The target is the ribosomal silencing factor RsfS from Chloroflexota: MNTRWRHSLDALELARHIVDVVEDNKAQDIVLLDLRPDTVIADFFVICNGSSDRQLRALTDYIREGLKEDYKVRPFAVEGKPESGWVLLDYGDVVVHIFTAEQREFYGLESLWGEVANVLLSIQ

The starting design is a 64-residue minibinder: GLTPAEQAFLDMISGHEADALQEYAESGEMGEEEKEEQAEEVRHLAKTLKRIVLRRRREAAARR

Predicted starting complex, target first:
């Protein structure tokens, strides 16, 4: 029996679901990074762009609602504001970053993990 | 204490923060108020990432 499925929810499956949610809702430049050789901060990052404050807010809501409905999972934290061009959703083993294109380039987050992370998915 | 992996990650985050702040200070295209706003934003990002690292560390310690 695997009654621990909620306790040990598959992080990759969760990350893939988040990718599907943001892609279905018109996010751009979607990247799934596998950090697992080093699990200090997370197992996976999902990084994507929204085109406006409103889209950043919408993507955040779609992720939160979708994961609640499909997996009964809530984030540990939601950080940042759509108006700043960056929102972070902390799901523990999966961390989601939603940027405007300008702020994504400014922070350079992918280059920070570029030598240790494997890109599993890249959707433009 | 922190593990070597935890220390390396925190040092990497701090290094990235320092590099970004220096890049802003050296920018010829930003005004002083814009430089301070950008510096504040990158400090917030670094602080957020460090907080997540420390949370995962606390969770790992609790399992022991």
């Amino acid at each position: 029996m695997n009654t621990r499925w909620r306790h040990s929810l598959d992080a990759l499956e969760l990350a893939r679901h988040i990718v599907d949610v943001v892609e279905d809702n018109k996010a751009q430049d979607i990247v799934l990074l596998d950090l697992r050789p080093d699990t200090v901060i997370a197992d996976f990052f999902v990084i994507c762009n929204g085109s406006s404050d409103r889209q950043l807010r919408a993507l955040t809501d779609y992720i939160r609602e979708g994961l609640k409905e499909d997996y009964k999972v809530r984030p540990f934290a939601v950080e940042g504001k759509p108006e700043s061009g960056w929102v972070l959703l902390d799901y523990g083993d999966v961390v989601v970053h939603i940027f405007t294109a300008e702020q994504r380039e400014f922070y350079g987050l992918e280059s920070l993990w570029g030598e240790v992370a494997n890109v599993l998915l890249s959707i433009q | 204490g922190l593990t070597p992996a935890e220390q390396a990650f925190l040092d990497m985050i701090s290094g990235h923060e320092a590099d970004a702040l220096q890049e802003y200070a050296e920018s010829g295209e930003m005004g002083e108020e814009e430089k301070e706003e950008q510096a504040e934003e990158v400090r917030h990002l670094a602080k957020t990432l460090k907080r997540i690292v420390l949370r995962r560390r606390r969770e790992a310690a609790a399992r022991r």

The binder lays two helices across a site with three parts. A target loop presents Val40 and Ile41, with Asp43 nearby. A sheet offers Trp86 and Leu88 alongside the acidic Glu79 and Asp90, and a helical stretch contributes Phe106, Tyr107, Leu112 and Trp113. All structures and binding changes here come from computational prediction, not laboratory measurement. Each design is made from the best one so far, the template, which at first is the starting sequence.

The first design changes binder valine 53 to alanine, in the second helix, where the valine rests against target Val40 and Ile41. This binder is predicted to bind less avidly than the template. It has no reliable pose, so we can only infer that a lone methyl group covers the loop too poorly.

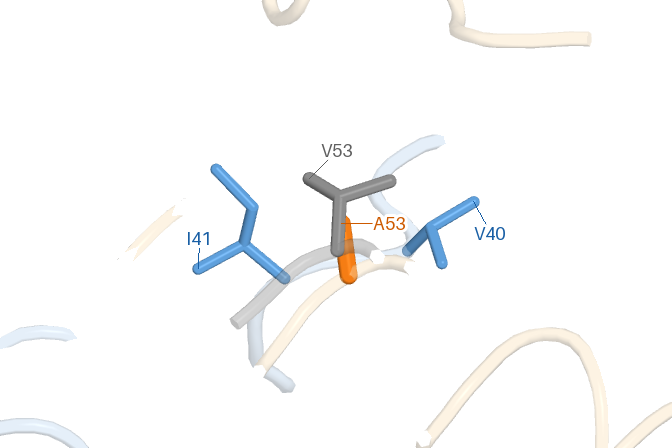
Valine 53 to alanine, with the old side chain in gray, the new one in orange, and target Val40 and Ile41 in blue. These views use one predicted model apiece and draw its polar contacts as dashes; the text counts only contacts that most of the models share.

Change the same valine 53 to lysine, and what you get is a decline in predicted binding. The binder cannot be placed with confidence, but a long, charged side chain plausibly makes a poor neighbor for the loop's hydrophobic residues.

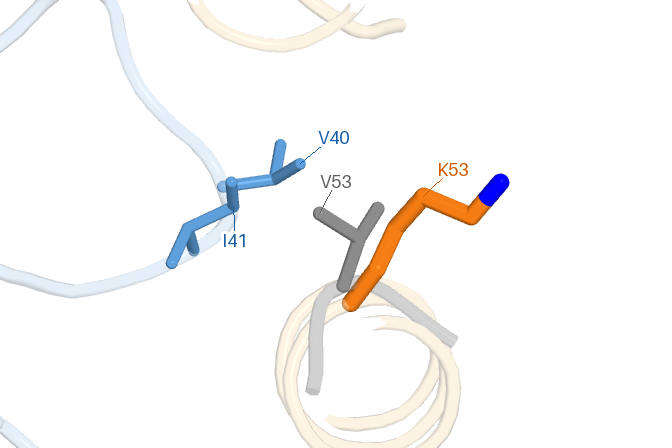
Valine 53 to lysine, beside target Val40 and Ile41.

On the binder's first helix, alanine 5 to tryptophan replaces a residue that just grazes target Val40. Introduced into the template, it produces a large loss in computed binding. No trustworthy pose emerges; the indole may simply be too bulky so close to the loop.

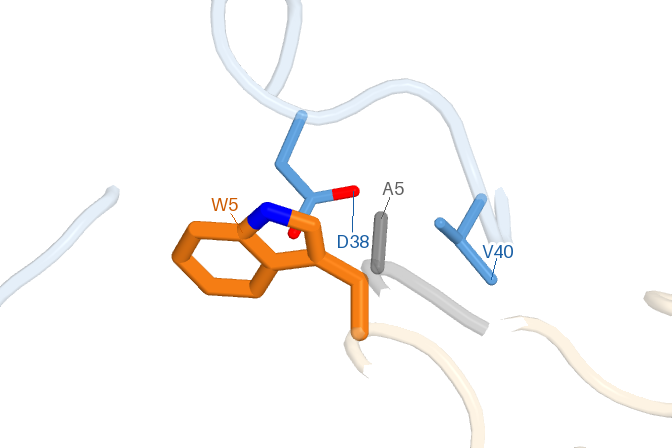
Alanine 5 to tryptophan, laid onto the template's pose near target Asp38 and Val40.

Next comes histidine 16 to glutamate. The binder's histidine hydrogen-bonds to the backbone of target Tyr107 and leans on Leu112. The mutant is expected to bind less avidly than the template. Its placement is uncertain, but a carboxylate cannot donate a hydrogen bond to a backbone carbonyl, and its charge may be unwelcome there.

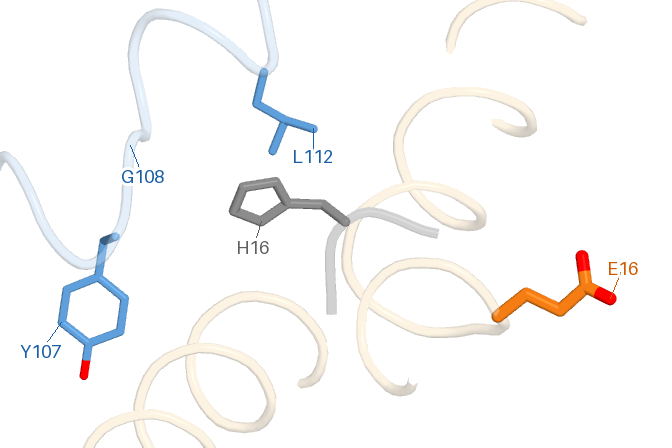
Histidine 16 to glutamate, overlaid on the template's pose with target Tyr107, Gly108 and Leu112.

One design combines leucine 49 to lysine with arginine 56 to valine. Binder Leu49 touches target Ile41 and Trp113. Binder Arg56 lies along target Ile41 and Ala42, hydrogen-bonds to the Thr39 and Gly92 backbones, and forms salt bridges with Asp43 and Asp93. Make both changes and predicted binding declines, leaving no dependable pose. Either a buried charge or the missing salt bridges could be responsible.

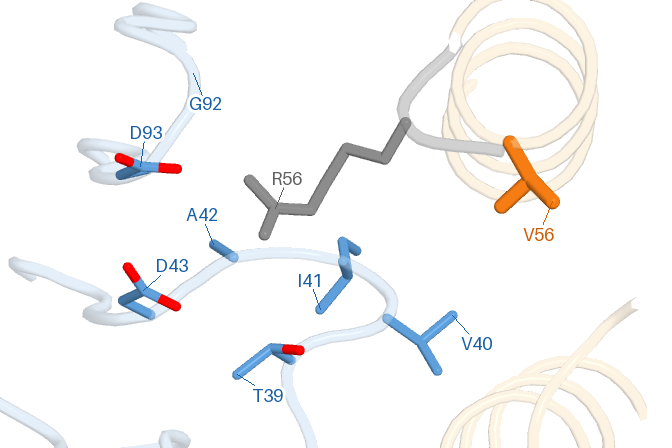
Arginine 56 to valine, laid onto the template's pose among target Thr39, Ile41, Asp43 and Asp93.

Phenylalanine 9 to glutamate removes a binder ring that contacts target Val40, Ile41 and Trp113. The mutation produces a gain in predicted binding, and this design becomes the template. Glu9 still lies against the loop, but adds hydrogen bonds to target Thr39, Trp113 and the Val40 backbone, probably satisfying polar groups that the ring could only cover. Elsewhere, binder Ile13 picks up target Leu112 and Trp113, and binder Glu17 reaches target Tyr107.

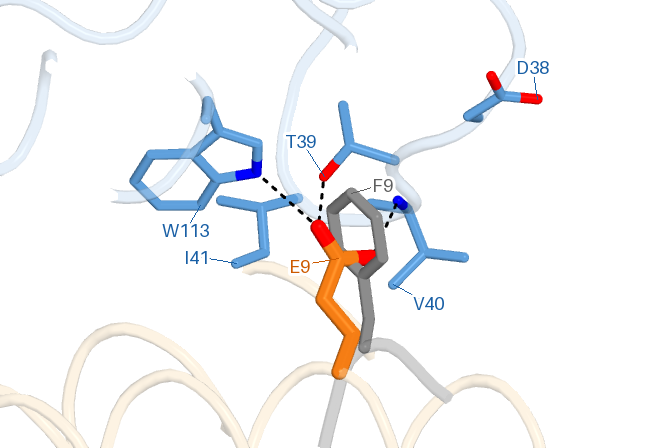
Phenylalanine 9 to glutamate, with target Thr39, Val40, Ile41 and Trp113.

Next door, leucine 10 to aspartate alters a binder residue that sits against target Ile41. The prediction is for far less avid binding than the template's. Without a credible pose the cause is a guess, but aspartate both removes hydrophobic surface and is a poor helix former.

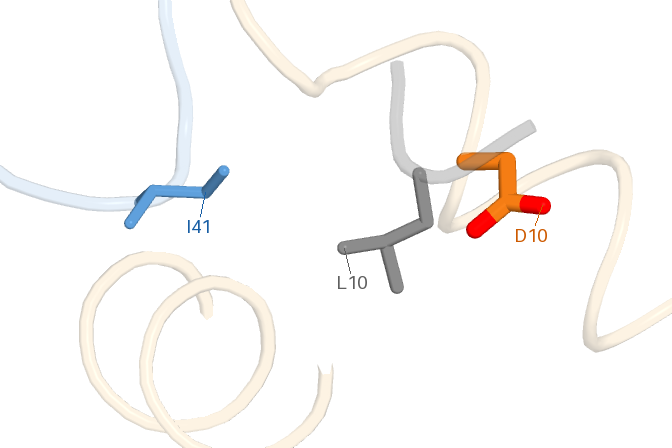
Leucine 10 to aspartate, superimposed on the template's pose beside target Ile41.

Change binder glutamate 17 to isoleucine, where it meets target Tyr107, and you get a decline in modelled binding. Isoleucine keeps that contact, but binder Gln38 and Val42 lose target Phe106, and hydrogen bonds rearrange around binder Glu9 and His16. The local contact does not explain the result; a shift in how the helices sit might.

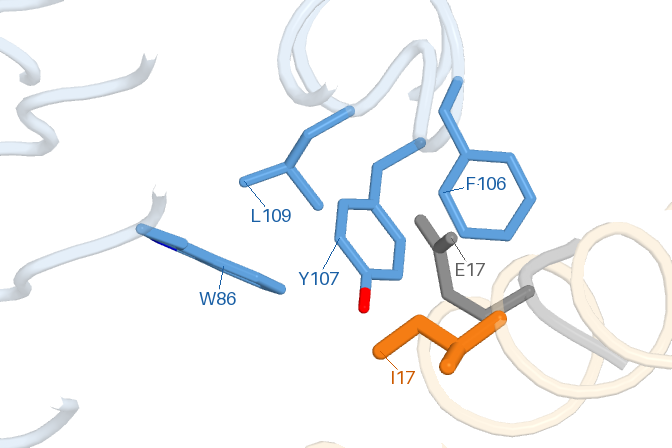
Glutamate 17 to isoleucine, with target Trp86, Phe106, Tyr107 and Leu109.

Tyrosine 24 to valine shrinks a binder side chain that rests on target Phe106. It produces a large gain in predicted binding and is carried forward with Glu9. Valine still touches Phe106, while binder Met12 gains target Trp113 and Glu9 trades its Trp113 hydrogen bond for one to the target's Ile41 backbone. Some other contacts lapse, but the smaller residue may let the whole helix settle more comfortably.

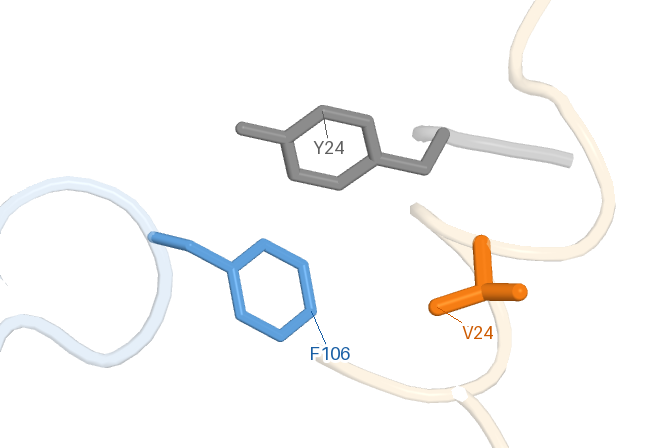
Tyrosine 24 to valine at target Phe106, with the old binder laid onto the new pose.

Alanine 20 to tryptophan enlarges another binder residue facing target Phe106. This design is expected to bind about as avidly as the template, which is retained. The indole spreads over target Phe106, Tyr107, Leu109 and Leu112 and hydrogen-bonds to the Tyr107 backbone. However, binder His16 loses its own hold on Tyr107, so the gains and losses may cancel.

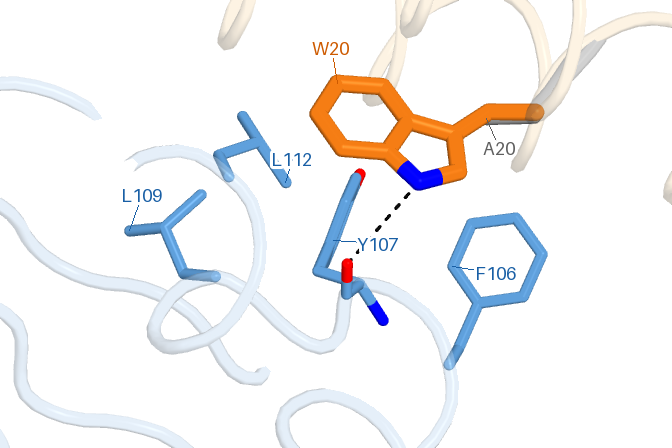
Alanine 20 to tryptophan, among target Phe106, Tyr107, Leu109 and Leu112.

Mutate binder leucine 45 to tyrosine, where it contacts target Trp86 and Tyr107, and you get no real shift in computed binding, so leucine stays. The ring keeps those partners and reaches target Phe99, but binder Gln38 and Val42 lose their hydrogen bonds to Tyr107. It looks like an even trade.

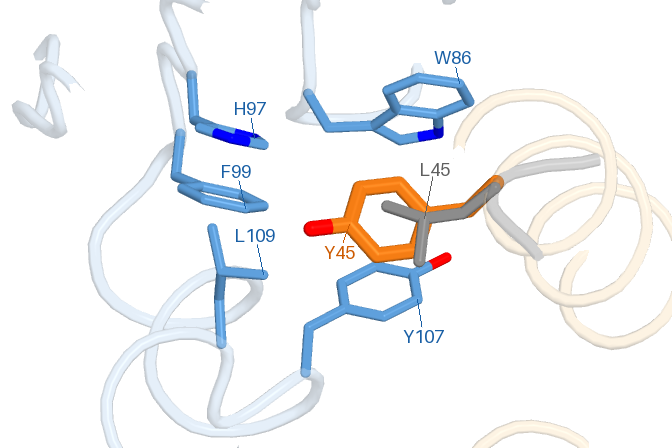
Leucine 45 to tyrosine, with target Trp86, Phe99 and Tyr107.

Isoleucine 13 to tyrosine changes a binder residue lying against target Trp113. It produces essentially no net change in predicted binding and is not kept. Tyrosine extends to target Ile41 and Leu112, while binder Glu9 stops packing against Ile41 and binder Leu49 leaves Trp113. The ring seems to take over surface its neighbors already covered.

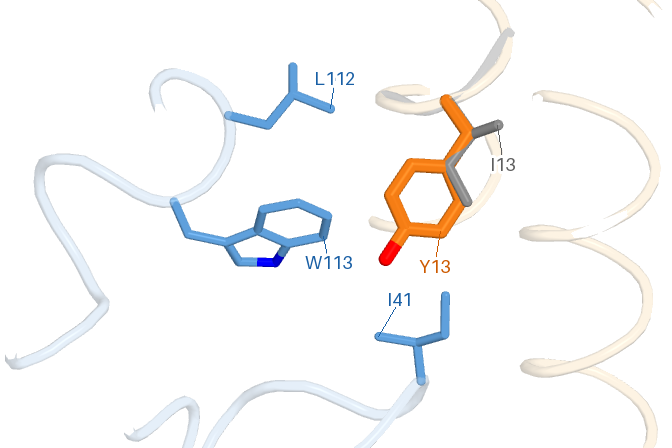
Isoleucine 13 to tyrosine, beside target Ile41, Leu112 and Trp113.

Another design pairs valine 24 to phenylalanine with arginine 56 to lysine. Binder Val24 touches target Phe106, while binder Arg56 follows the target loop and pairs with Asp43 and Asp93. The double mutant is predicted to bind far less avidly than the template. Phe24 keeps Phe106, but binder Ala20 and Glu23 lose it. Lys56 holds Asp93 but gives up Asp43 and a hydrogen bond to the target's Val40 backbone. Both changes look costly, though their effects cannot be separated.

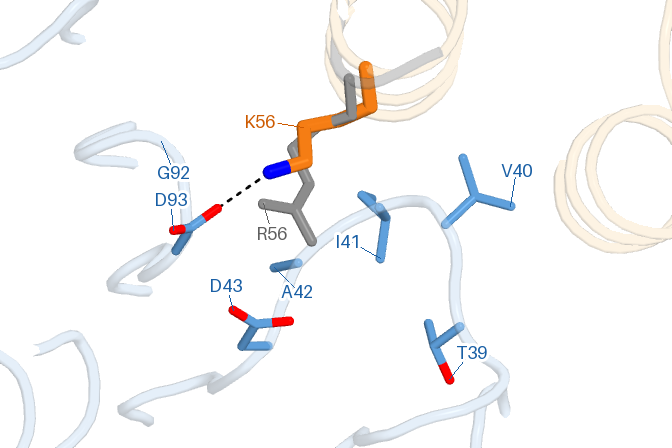
Arginine 56 to lysine, with target Val40, Ile41, Asp43 and Asp93.

Isoleucine 52 to tyrosine replaces a binder residue nestled among target Ile41, Leu88, Asp90 and Val95. Introduce it and predicted binding falls steeply. Tyrosine keeps all but Val95, while binder Thr48 and Arg55 lose target Leu88 and Phe76 respectively. The ring probably fits this hollow badly and props the helix away from the sheet.

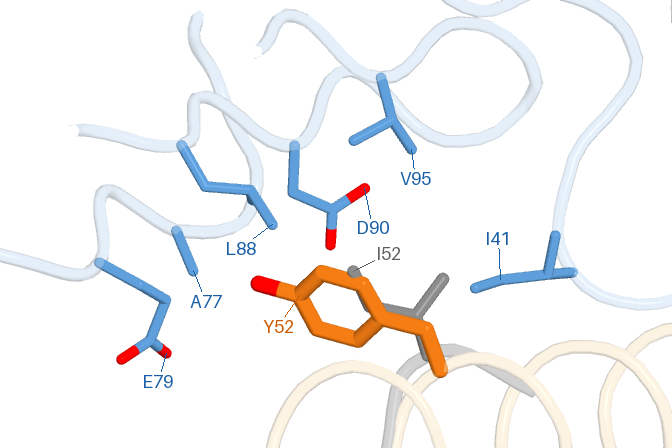
Isoleucine 52 to tyrosine, among target Ile41, Leu88, Asp90 and Val95.

Histidine 16 to asparagine revisits the binder residue that bonds to the target's Tyr107 backbone and now rests on both Tyr107 and Leu112. It produces no appreciable change in modelled binding, and histidine stays. Asparagine keeps only Leu112, so the hydrogen bond appears dispensable in this template. Glutamate's earlier penalty may therefore have owed more to its charge.

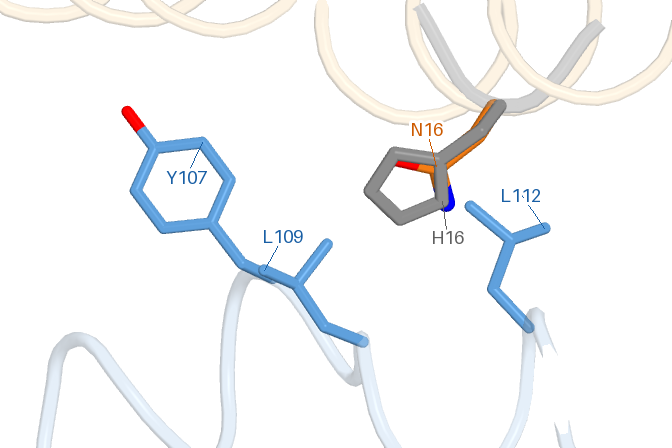
Histidine 16 to asparagine, near target Tyr107, Leu109 and Leu112.

Alanine 20 to leucine comes together with arginine 57 to alanine. Binder Ala20 contacts target Phe106, whereas binder Arg57 only brushes target Val40. This design is expected to bind more avidly than the template, and replaces it. Leu20 spans Phe106 and Tyr107 without costing His16 its hydrogen bond, as tryptophan did, and Ala57 remains peripheral. The leucine offers a tempting explanation, but neither mutation is tested alone.

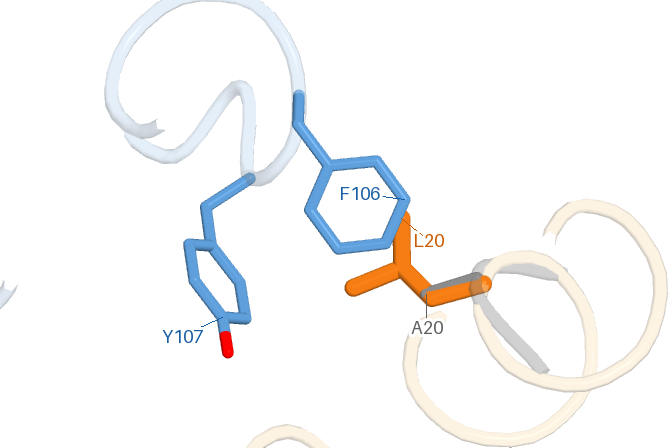
Alanine 20 to leucine, against target Phe106 and Tyr107.

Change binder valine 53 to asparagine, at its contact with target Val40 and Ile41, and you get about the same predicted binding, so valine remains. Asparagine keeps Val40 alone, and binder Arg51 gains a salt bridge to target Asp90. A neutral residue of roughly valine's size may suffice where alanine and lysine did not, or this template may be more forgiving.

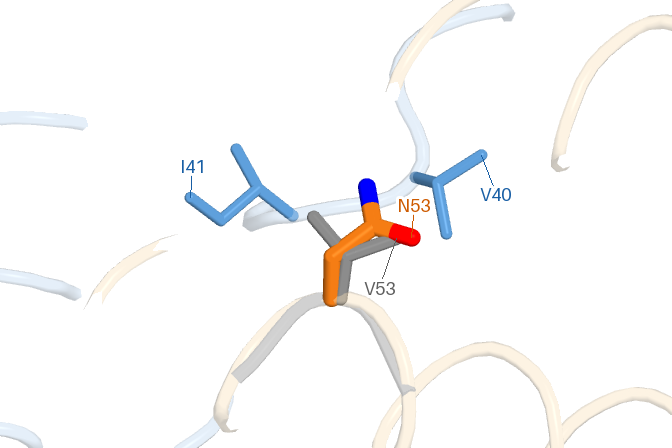
Valine 53 to asparagine, beside target Val40 and Ile41.

Glutamate 9 to phenylalanine restores the starting residue where the binder now hydrogen-bonds to the backbone of target Val40 and Ile41. It produces a loss in computed binding, and glutamate stays. The ring contacts target Val40, Ile41 and Trp113 but cannot make those bonds, which supports the idea that this part of the loop prefers a polar partner.

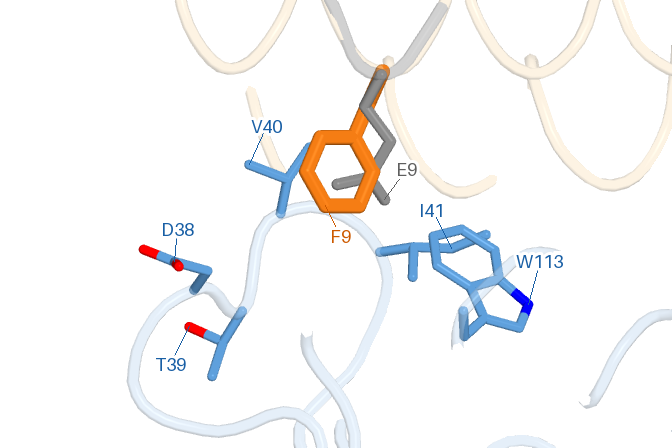
Glutamate 9 to phenylalanine, with target Thr39, Val40, Ile41 and Trp113.

The best design of the series thus carries phenylalanine 9 to glutamate, alanine 20 to leucine, tyrosine 24 to valine and arginine 57 to alanine. Its interface is modelled with confidence, and it is predicted to bind far better than the start.

Its sequence is: GLTPAEQAELDMISGHEADLLQEVAESGEMGEEEKEEQAEEVRHLAKTLKRIVLRRAREAAARR

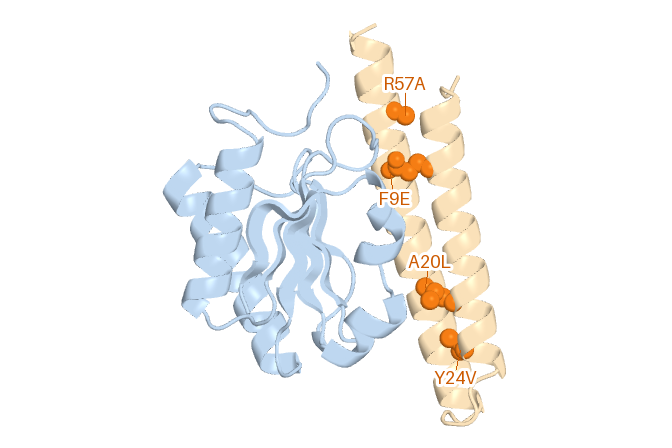
The final complex, with the target in pale blue, the binder in pale orange and the side chains that differ from the start as orange spheres.

On the binder's first helix, the predictions favor glutamate at 9 to accept hydrogen bonds from the target's Val40 and Ile41 backbone, hydrophobic residues at 12 and 13 over Trp113, and a neutral polar residue at 16. Against target Phe106 they favor a compact valine at 24 and leucine at 20, the latter supported only together with alanine at 57.

On the second helix, the modelled interface rests on Leu45 against target Trp86 and Tyr107, and on Leu49, Ile52 and a medium-sized neutral residue at 53 around the target loop. Binder arginines 51, 55 and 56 meet the acidic rim of Glu79, Asp90, Asp43 and Asp93.

The predictions disfavor large aromatics at binder positions 5, 24 and 52, acidic residues at 10 and 16, isoleucine at 17, and alanine or lysine at 53. Replacing Arg56 also looks risky, although that evidence comes only from double mutants. Bigger rings at 13, 20 and 45 reach more of the target but bring no predicted advantage.